Q: The target is a nucleotidyltransferase domain-containing protein from Eubacteriales.

Target sequence: MSDGNKEKREMTMGILNKYIDEIKPIFGDGLKKVILYGSYARNDFDADSDIDIMLIIDGEEKNARRHNDLLTNIEVRINLENNVVLIPIIMNKEKFLKYENVIPFYRNVAREGVILYEQ

Starting minibinder: MEKILELLSEHLSKVGSPVAEEFLKRLANVKTKEDLLALIEEFISSSSQARRLIKEAVREAVRAQ

The two are predicted to dock like this:
Amino acid sequence: MSDGNKEKREMTMGILNKYIDEIKPIFGDGLKKVILYGSYARNDFDADSDIDIMLIIDGEEKNARRHNDLLTNIEVRINLENNVVLIPIIMNKEKFLKYENVIPFYRNVAREGVILYEQ
Amino acid sequence: MEKILELLSEHLSKVGSPVAEEFLKRLANVKTKEDLLALIEEFISSSSQARRLIKEAVREAVRAQ
Repeated sequence: MSDGNKEKREMTMGILNKYIDEIKPIFGDGLKKVILYGSYARNDFDADSDIDIMLIIDGEEKNARRHNDLLTNIEVRINLENNVVLIPIIMNKEKFLKYENVIPFYRNVAREGVILYEQ
Repeated sequence: MEKILELLSEHLSKVGSPVAEEFLKRLANVKTKEDLLALIEEFISSSSQARRLIKEAVREAVRAQ
């Protein structure tokens, strides 16, 4: 990993820690894990790469949608303030565990992902 | 600041929906970053269509920088 990529990755981890701190109160005990995946997890990102994270929650994904306004406000502000493209997705914990060895996307997240937060 | 407003305006102009046009009209009065964030918050809370539009517009504008 180049010195420039190492610095960018370290800065990105700081941004992600701030994001996680801001979303925790919204989910309370329901936020179980946050996983970084994609190019940032593989360390093969470039200047145009999205920052991909999965929010593993307790409970149904449709119930988490009631928080969409607050979650979108946080995402948009962080993206604008830090000039990053953070893309969070919400995933039910039981669904992820059930299919992590079956669905190719979930398998890739399980294999390559970096755990940023775990309750 | 001027660059992000230019890029947002470009994206929203290409979308062409009534929500995008209303946001574009409001952007003309935005002078500060605080103005922009307040406008964004208002539109995000107004409808799911506006929320999705704004989220994607910001992603695209940041990518284009």

A: All structures and binding outcomes here are computed by a model, not measured.

Q: What does the binder edit Ser45→Asn do in the first trial?

A: Predicted affinity is essentially unchanged. Ser45, on the binder's third helix, only grazes the target's Asp69. The longer Asn forms a hydrogen bond to the target's Asn73, and the binder's Ile44 picks up contact with the target's Val76. These additions bring no clear benefit, so the starting design remains the incumbent, the best design so far.

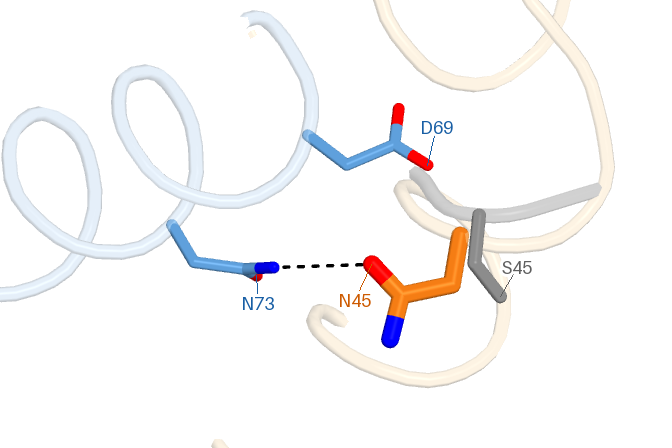
Ser45→Asn beside Asp69 and Asn73, with the old side chain in gray, the new one in orange and target residues in blue. Throughout, dashed lines are the polar contacts of just the one model drawn; only those that persist from model to model count as bonds in the text.

Q: What about Ile44→Leu, one position earlier?

A: The modelled interaction gets much weaker, and the edit is dropped. Ile44 rests against the target's Asp69, Thr72 and Asn73, while the Leu variant cannot be placed reliably. Leucine is the same size but branches farther from the backbone, so this site probably depends on shape as well as hydrophobicity.

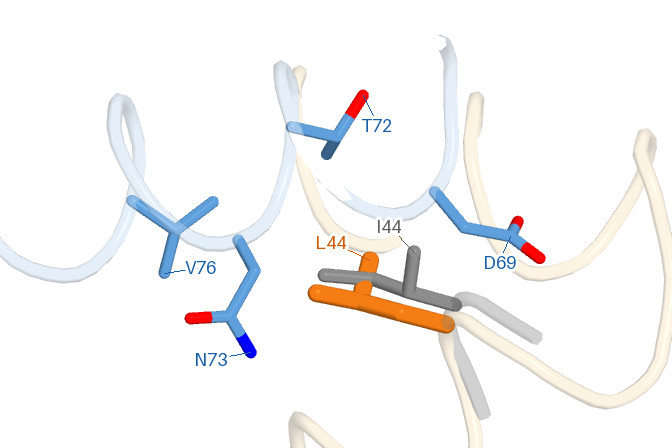
Ile44→Leu with the target's Asp69, Thr72, Asn73 and Val76.

Q: How does Lys33→Asn/Glu41→Lys fare?

A: It scores far below the incumbent and is set aside. In the third helix, Lys33 lies against the target's Glu81 and Glu41 against its Asn73. The variant's binding geometry is uncertain. Losing a positive charge near Glu81 or reversing the charge at 41 could matter, but the pair does not separate them.

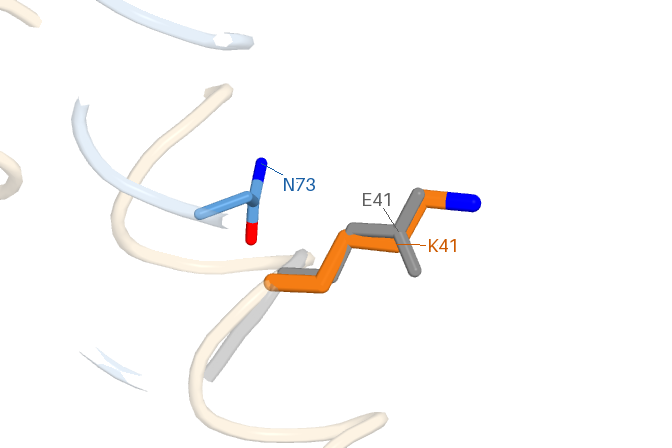
Glu41→Lys near the target's Asn73, with the variant laid onto the earlier design's pose.

Q: And Leu37→Ile/Ile40→Glu, in the same helix?

A: Predicted affinity decreases sharply, so neither edit stays. Leu37 meets the target's Arg77, and Ile40 covers its Val76. No dependable arrangement emerges for the variant. Burying a carboxylate against valine would be costly, which makes Glu40 a plausible cause, although the altered branching at 37 may contribute.

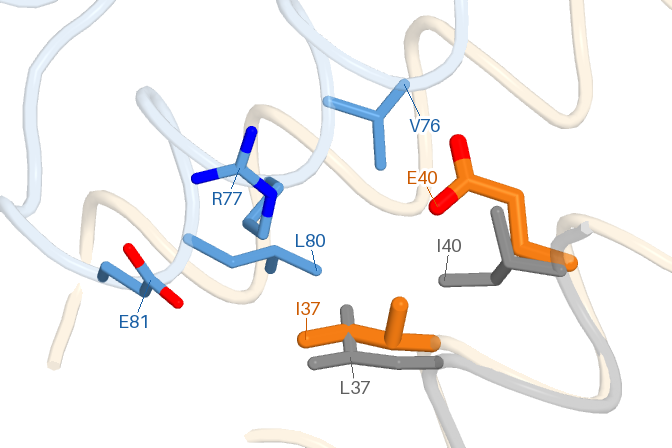
Leu37→Ile/Ile40→Glu laid onto the earlier design's pose, with the target's Val76, Arg77, Leu80 and Glu81.

Q: What happens with Ile44→His/Arg63→Val?

A: This pair also scores far below the incumbent, which stands. Besides changing Ile44, it removes an arginine on the fourth helix that forms a salt bridge with the target's Asp50 and leans on its Val85. The new contacts cannot be read with confidence. A polar ring may fit poorly at 44, and valine cannot make that salt bridge.

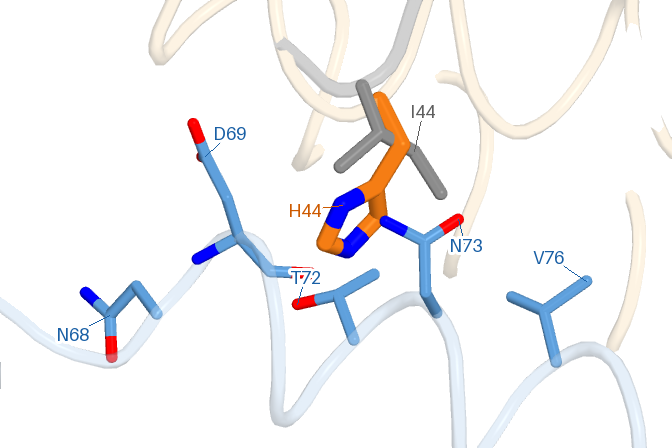
Ile44→His laid onto the earlier design's pose, with the target's Asn68, Asp69, Thr72, Asn73 and Val76.

Q: What comes of Leu8→Ile/Asn29→Gln?

A: The modelled interaction is about as strong as before, and the incumbent is kept. These positions, in the binder's first and second helices, make no persistent contact with the target before or after. Conservative changes there appear to be tolerated.

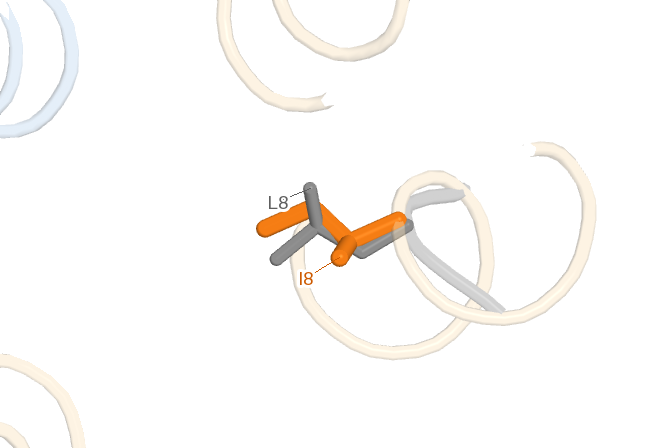
Leu8→Ile, with no target residue close enough to be drawn.

Q: Where does Glu41→Asp/Arg51→Gln land?

A: It scores below the incumbent and is not kept. Arg51, on the fourth helix, lies along the target's Asn68 and Thr72 and forms a salt bridge with its Asp69. Glutamine lacks the charge for that pairing, while Asp41 has less reach toward the target's Asn73. Either might hurt, but the variant's placement is too uncertain to tell.

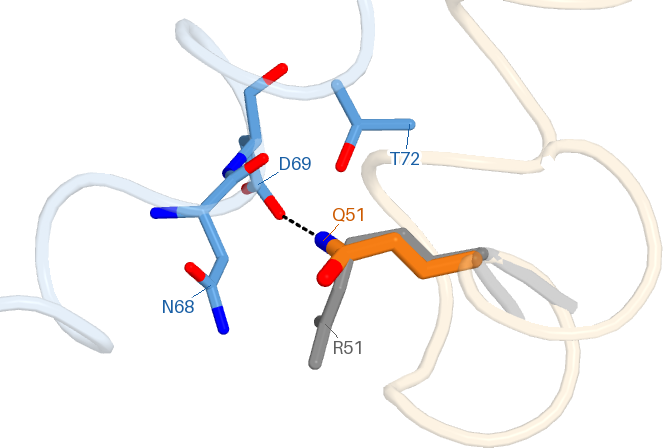
Arg51→Gln with the target's Asn68, Asp69 and Thr72.

Q: What is the result of Ile40→Val/Lys55→Gln?

A: Predicted affinity increases, and this becomes the incumbent. Val40 keeps the contact with the target's Val76, which the binder's Ile44 now touches too. On the fourth helix, Gln55 lies against the target's Thr72 and Glu75 as lysine did, and adds a hydrogen bond to Glu75. The smaller valine may let the helices settle together, or the amide may suit Glu75 better; neither edit is tested alone.

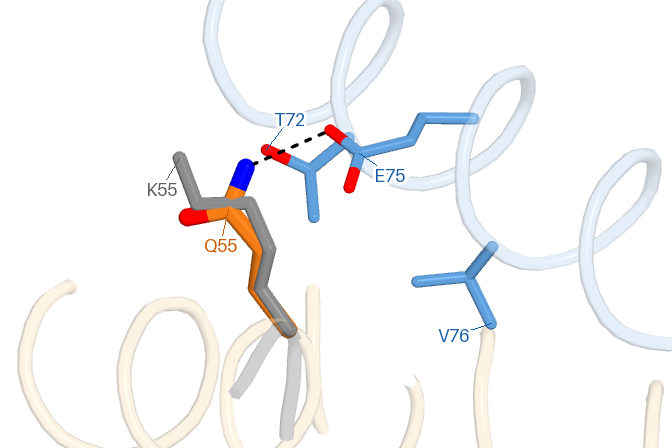
Lys55→Gln with the target's Thr72, Glu75 and Val76.

Q: Starting from that design, what does Gln55→Glu/Val62→Leu do?

A: The modelled interaction gets weaker, so Gln55 and Val62 stay. Glu55 still touches the target's Thr72 and Glu75, but the hydrogen bond gives way to two negative charges close together. Near the end of the fourth helix, Val62 nestles against the target's Asn83, Val84 and Val85, whereas leucine contacts its Asn79 instead. Both repulsion and the lost fit against that loop are reasonable explanations.

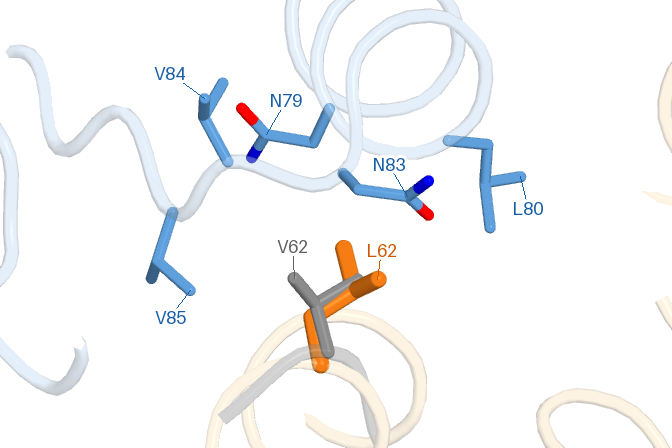
Val62→Leu with the target's Asn79, Leu80, Asn83, Val84 and Val85.

Q: What about Ile4→Ala, in the first helix?

A: Predicted affinity decreases, and Ile4 is retained. Isoleucine reaches the target's Leu80, while alanine makes no lasting contact. Since this is a single edit, it suggests that hydrophobic cover over Leu80 matters, though Ile4 may also support the binder's own fold.

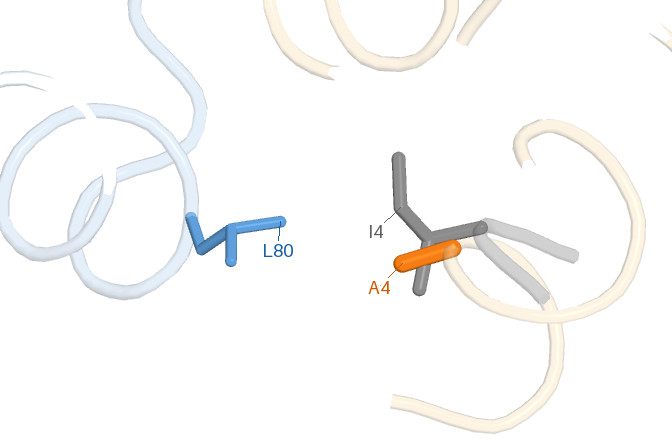
Ile4→Ala beside the target's Leu80.

Q: How does Glu41→Ala/Arg59→Lys compare?

A: It scores below the incumbent and is discarded. Ala41 only brushes the target's Asn73, against which glutamate rested. On the fourth helix, Lys59 preserves arginine's contacts with the target's Val85 and Ile87 but loses the salt bridge to its Glu75. Positive charge alone evidently does not secure that pairing, though the decrease could come from either edit.

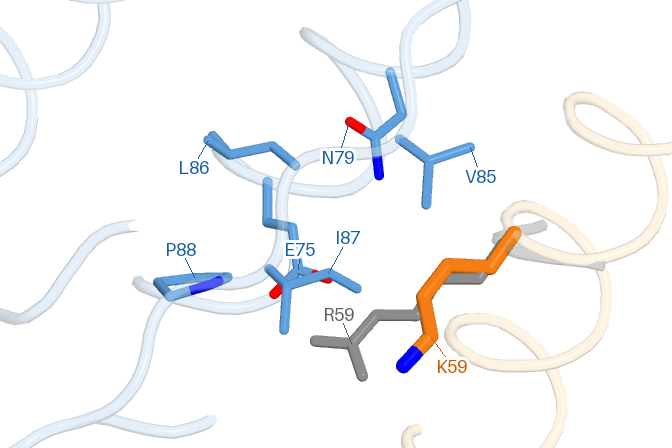
Arg59→Lys with the target's Glu75, Asn79, Val85, Leu86, Ile87 and Pro88.

Q: And Arg63→Phe by itself?

A: The modelled interaction gets weaker, so the arginine stays. Phenylalanine gives up the salt bridge to the target's Asp50 and the contact with its Val85, lying against its Asp48 instead. A nonpolar ring seems a poor partner for this acidic loop.

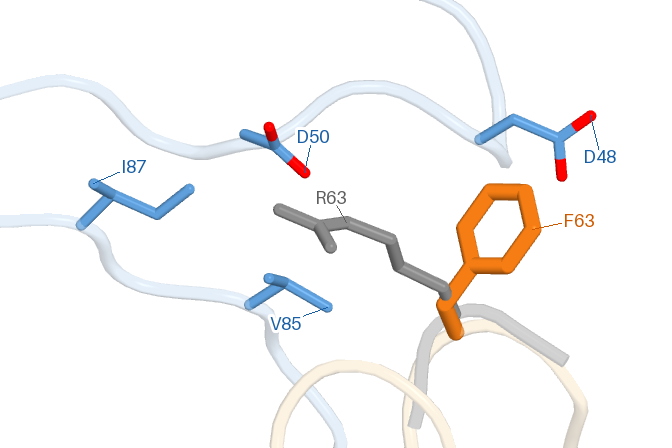
Arg63→Phe with the target's Asp48, Asp50, Val85 and Ile87.

Q: What does Ile54→Phe do in the fourth helix?

A: Predicted affinity decreases steeply, and the edit is rejected. Ile54 has no regular contact with the target, and the variant has no trustworthy binding geometry, so contacts do not explain the result. Isoleucine may help hold the binder's helices in an arrangement that the bulkier ring disturbs.

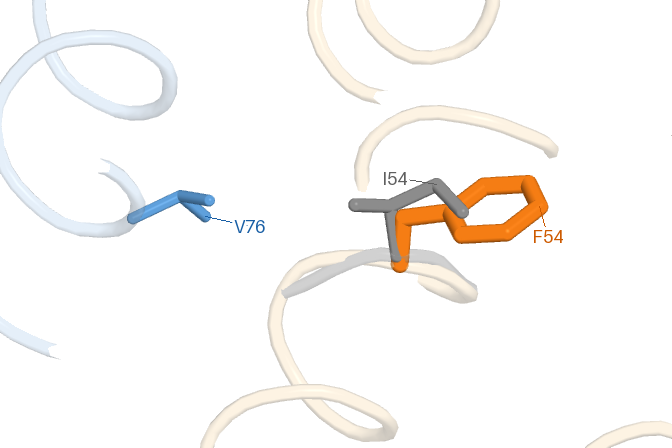
Ile54→Phe near the target's Val76.

Q: What about Arg51→Tyr/Ile54→Gln?

A: The variant scores far below the incumbent, which is unchanged. Again the model cannot place the binder confidently. Tyrosine cannot reproduce Arg51's salt bridge with the target's Asp69, and glutamine puts a polar group where isoleucine may be supporting the fold. That fits the previous trial without isolating either cause.

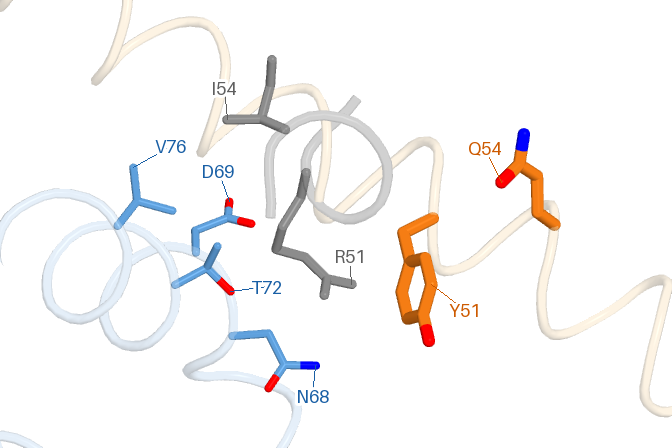
Arg51→Tyr/Ile54→Gln laid onto the earlier design's pose, with the target's Asn68, Asp69, Thr72 and Val76.

Q: How does Lys33→Leu turn out?

A: The modelled interaction gets stronger, making this the new incumbent. In the preceding design, Lys33 only skims the target's Leu80 and Glu81; leucine sits more firmly against Glu81. Even a glutamate offers nonpolar carbons to rest on, and here that contact appears more useful than a loosely placed positive charge.

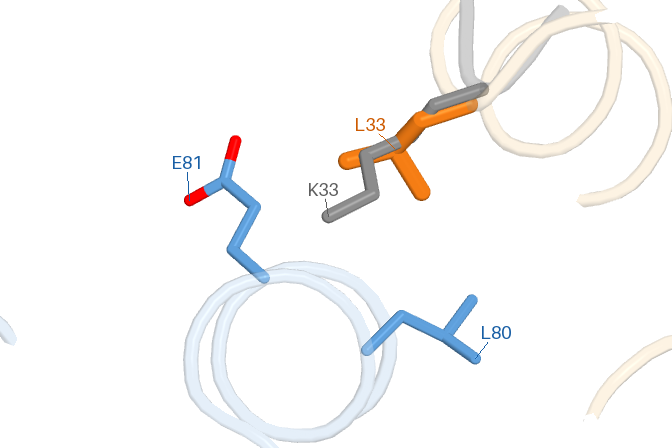
Lys33→Leu with the target's Leu80 and Glu81.

Q: What happens with Val40→Lys/Glu41→Gln?

A: Predicted affinity decreases greatly, and both edits are dropped. Val40 contacts the target's Val76 and Glu41 its Asn73, but the variant's position is unresolved. Like the earlier Glu40, Lys40 would bring a charge to a hydrophobic spot. However, every variant that changes Glu41 has also scored lower, always with a second edit, so the cause stays ambiguous.

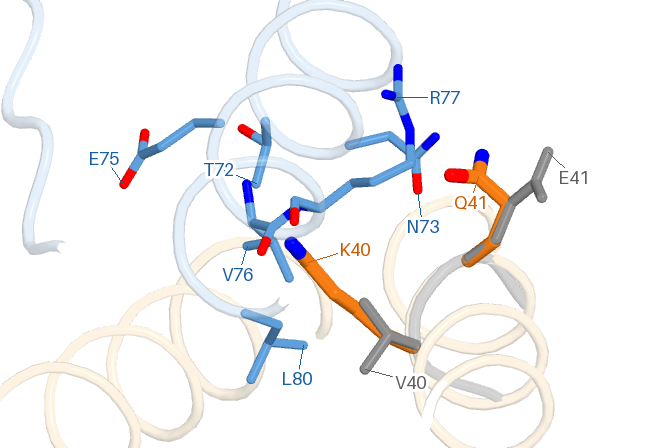
Val40→Lys/Glu41→Gln laid onto the earlier design's pose, with the target's Thr72, Asn73, Glu75, Val76, Arg77 and Leu80.

Q: What does Leu24→Ile/Ser45→Asn give?

A: It scores far above the incumbent and takes its place. Asn45 again trades serine's faint contact with the target's Asp69 for a hydrogen bond to its Asn73. Position 24, in the second helix, stays off the interface with either side chain. Ser45→Asn made little difference in the starting design, so the bond alone does not explain the gain. Ile24 may adjust the binder's internal packing, or Asn45 may work better alongside the edits adopted since.

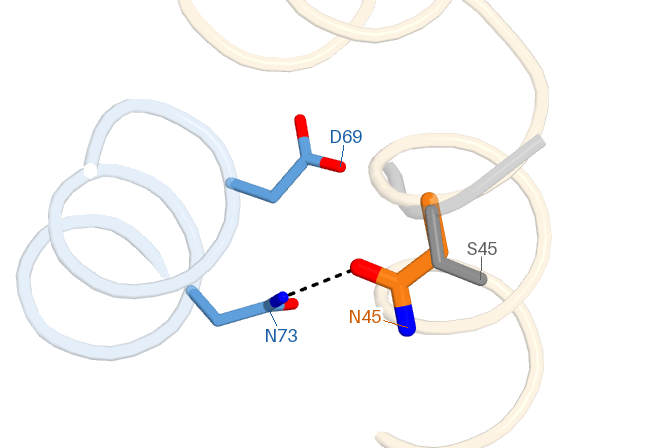
Ser45→Asn with the target's Asp69 and Asn73.

Q: And Val62→Ala/Arg63→Lys?

A: The modelled interaction gets weaker, and the incumbent holds. Ala62 loses the target's Asn83 and scarcely reaches its Val84 and Val85. Lys63 keeps contact with Val85 but makes no salt bridge to the target's Asp50. The binder's Arg59 also loses Val85, suggesting that this end of the helix loosens as a whole.

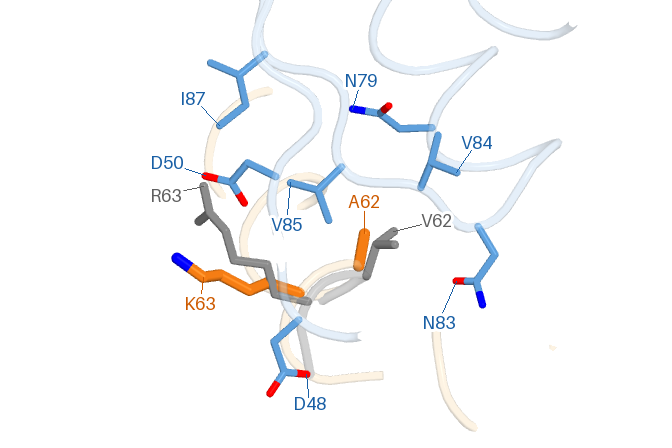
Val62→Ala/Arg63→Lys with the target's Asp48, Asp50, Asn79, Asn83, Val84, Val85 and Ile87.

Q: Which design is best overall?

A: The one carrying Leu24→Ile/Lys33→Leu/Ile40→Val/Ser45→Asn/Lys55→Gln. It scores far above the starting design, and its interface is predicted with confidence.

Its sequence is: MEKILELLSEHLSKVGSPVAEEFIKRLANVKTLEDLLALVEEFINSSSQARRLIQEAVREAVRAQ

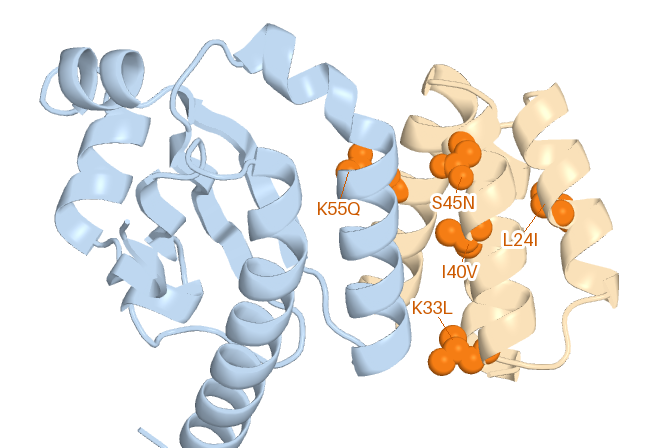
The whole final complex, with the target in pale blue, the binder in pale orange and side chains that differ from the start as orange spheres.

Q: What does this target want from a binder?

A: The predictions favor a closely fitted hydrophobic center over the target's Val76 and Leu80. The binder's Val40, Ile44 and Val58 cover Val76, while its Ile4, Leu36, Leu37 and Val58 gather around Leu80. Beside them, the binder's Leu33 rests on the target's Glu81, and its Val62 fits the loop from Asn83 to Val85. Single edits support isoleucine at 4 and 44 and leucine at 33; positions 36 and 58 are untested.

Around that center, the predictions favor arginines at binder positions 51, 59 and 63, paired with the target's Asp69, Glu75 and Asp50 respectively. Lysine loses the salt bridge at both 59 and 63. Neutral amides supply hydrogen bonds: the binder's Asn45 to the target's Asn73, Gln55 to Glu75, and the untested Gln65 to Asn83. Glu41 and Ile54 are worth preserving in the binder, and Ile24 belongs to the favored combination despite lying off the interface.

The predictions argue against leucine at 44, alanine at 4 and phenylalanine at 54 or 63. On the less direct evidence of paired edits, they also disfavor a charge at 40, an acid at 55 facing the target's Glu75, and a larger or smaller side chain than valine at 62.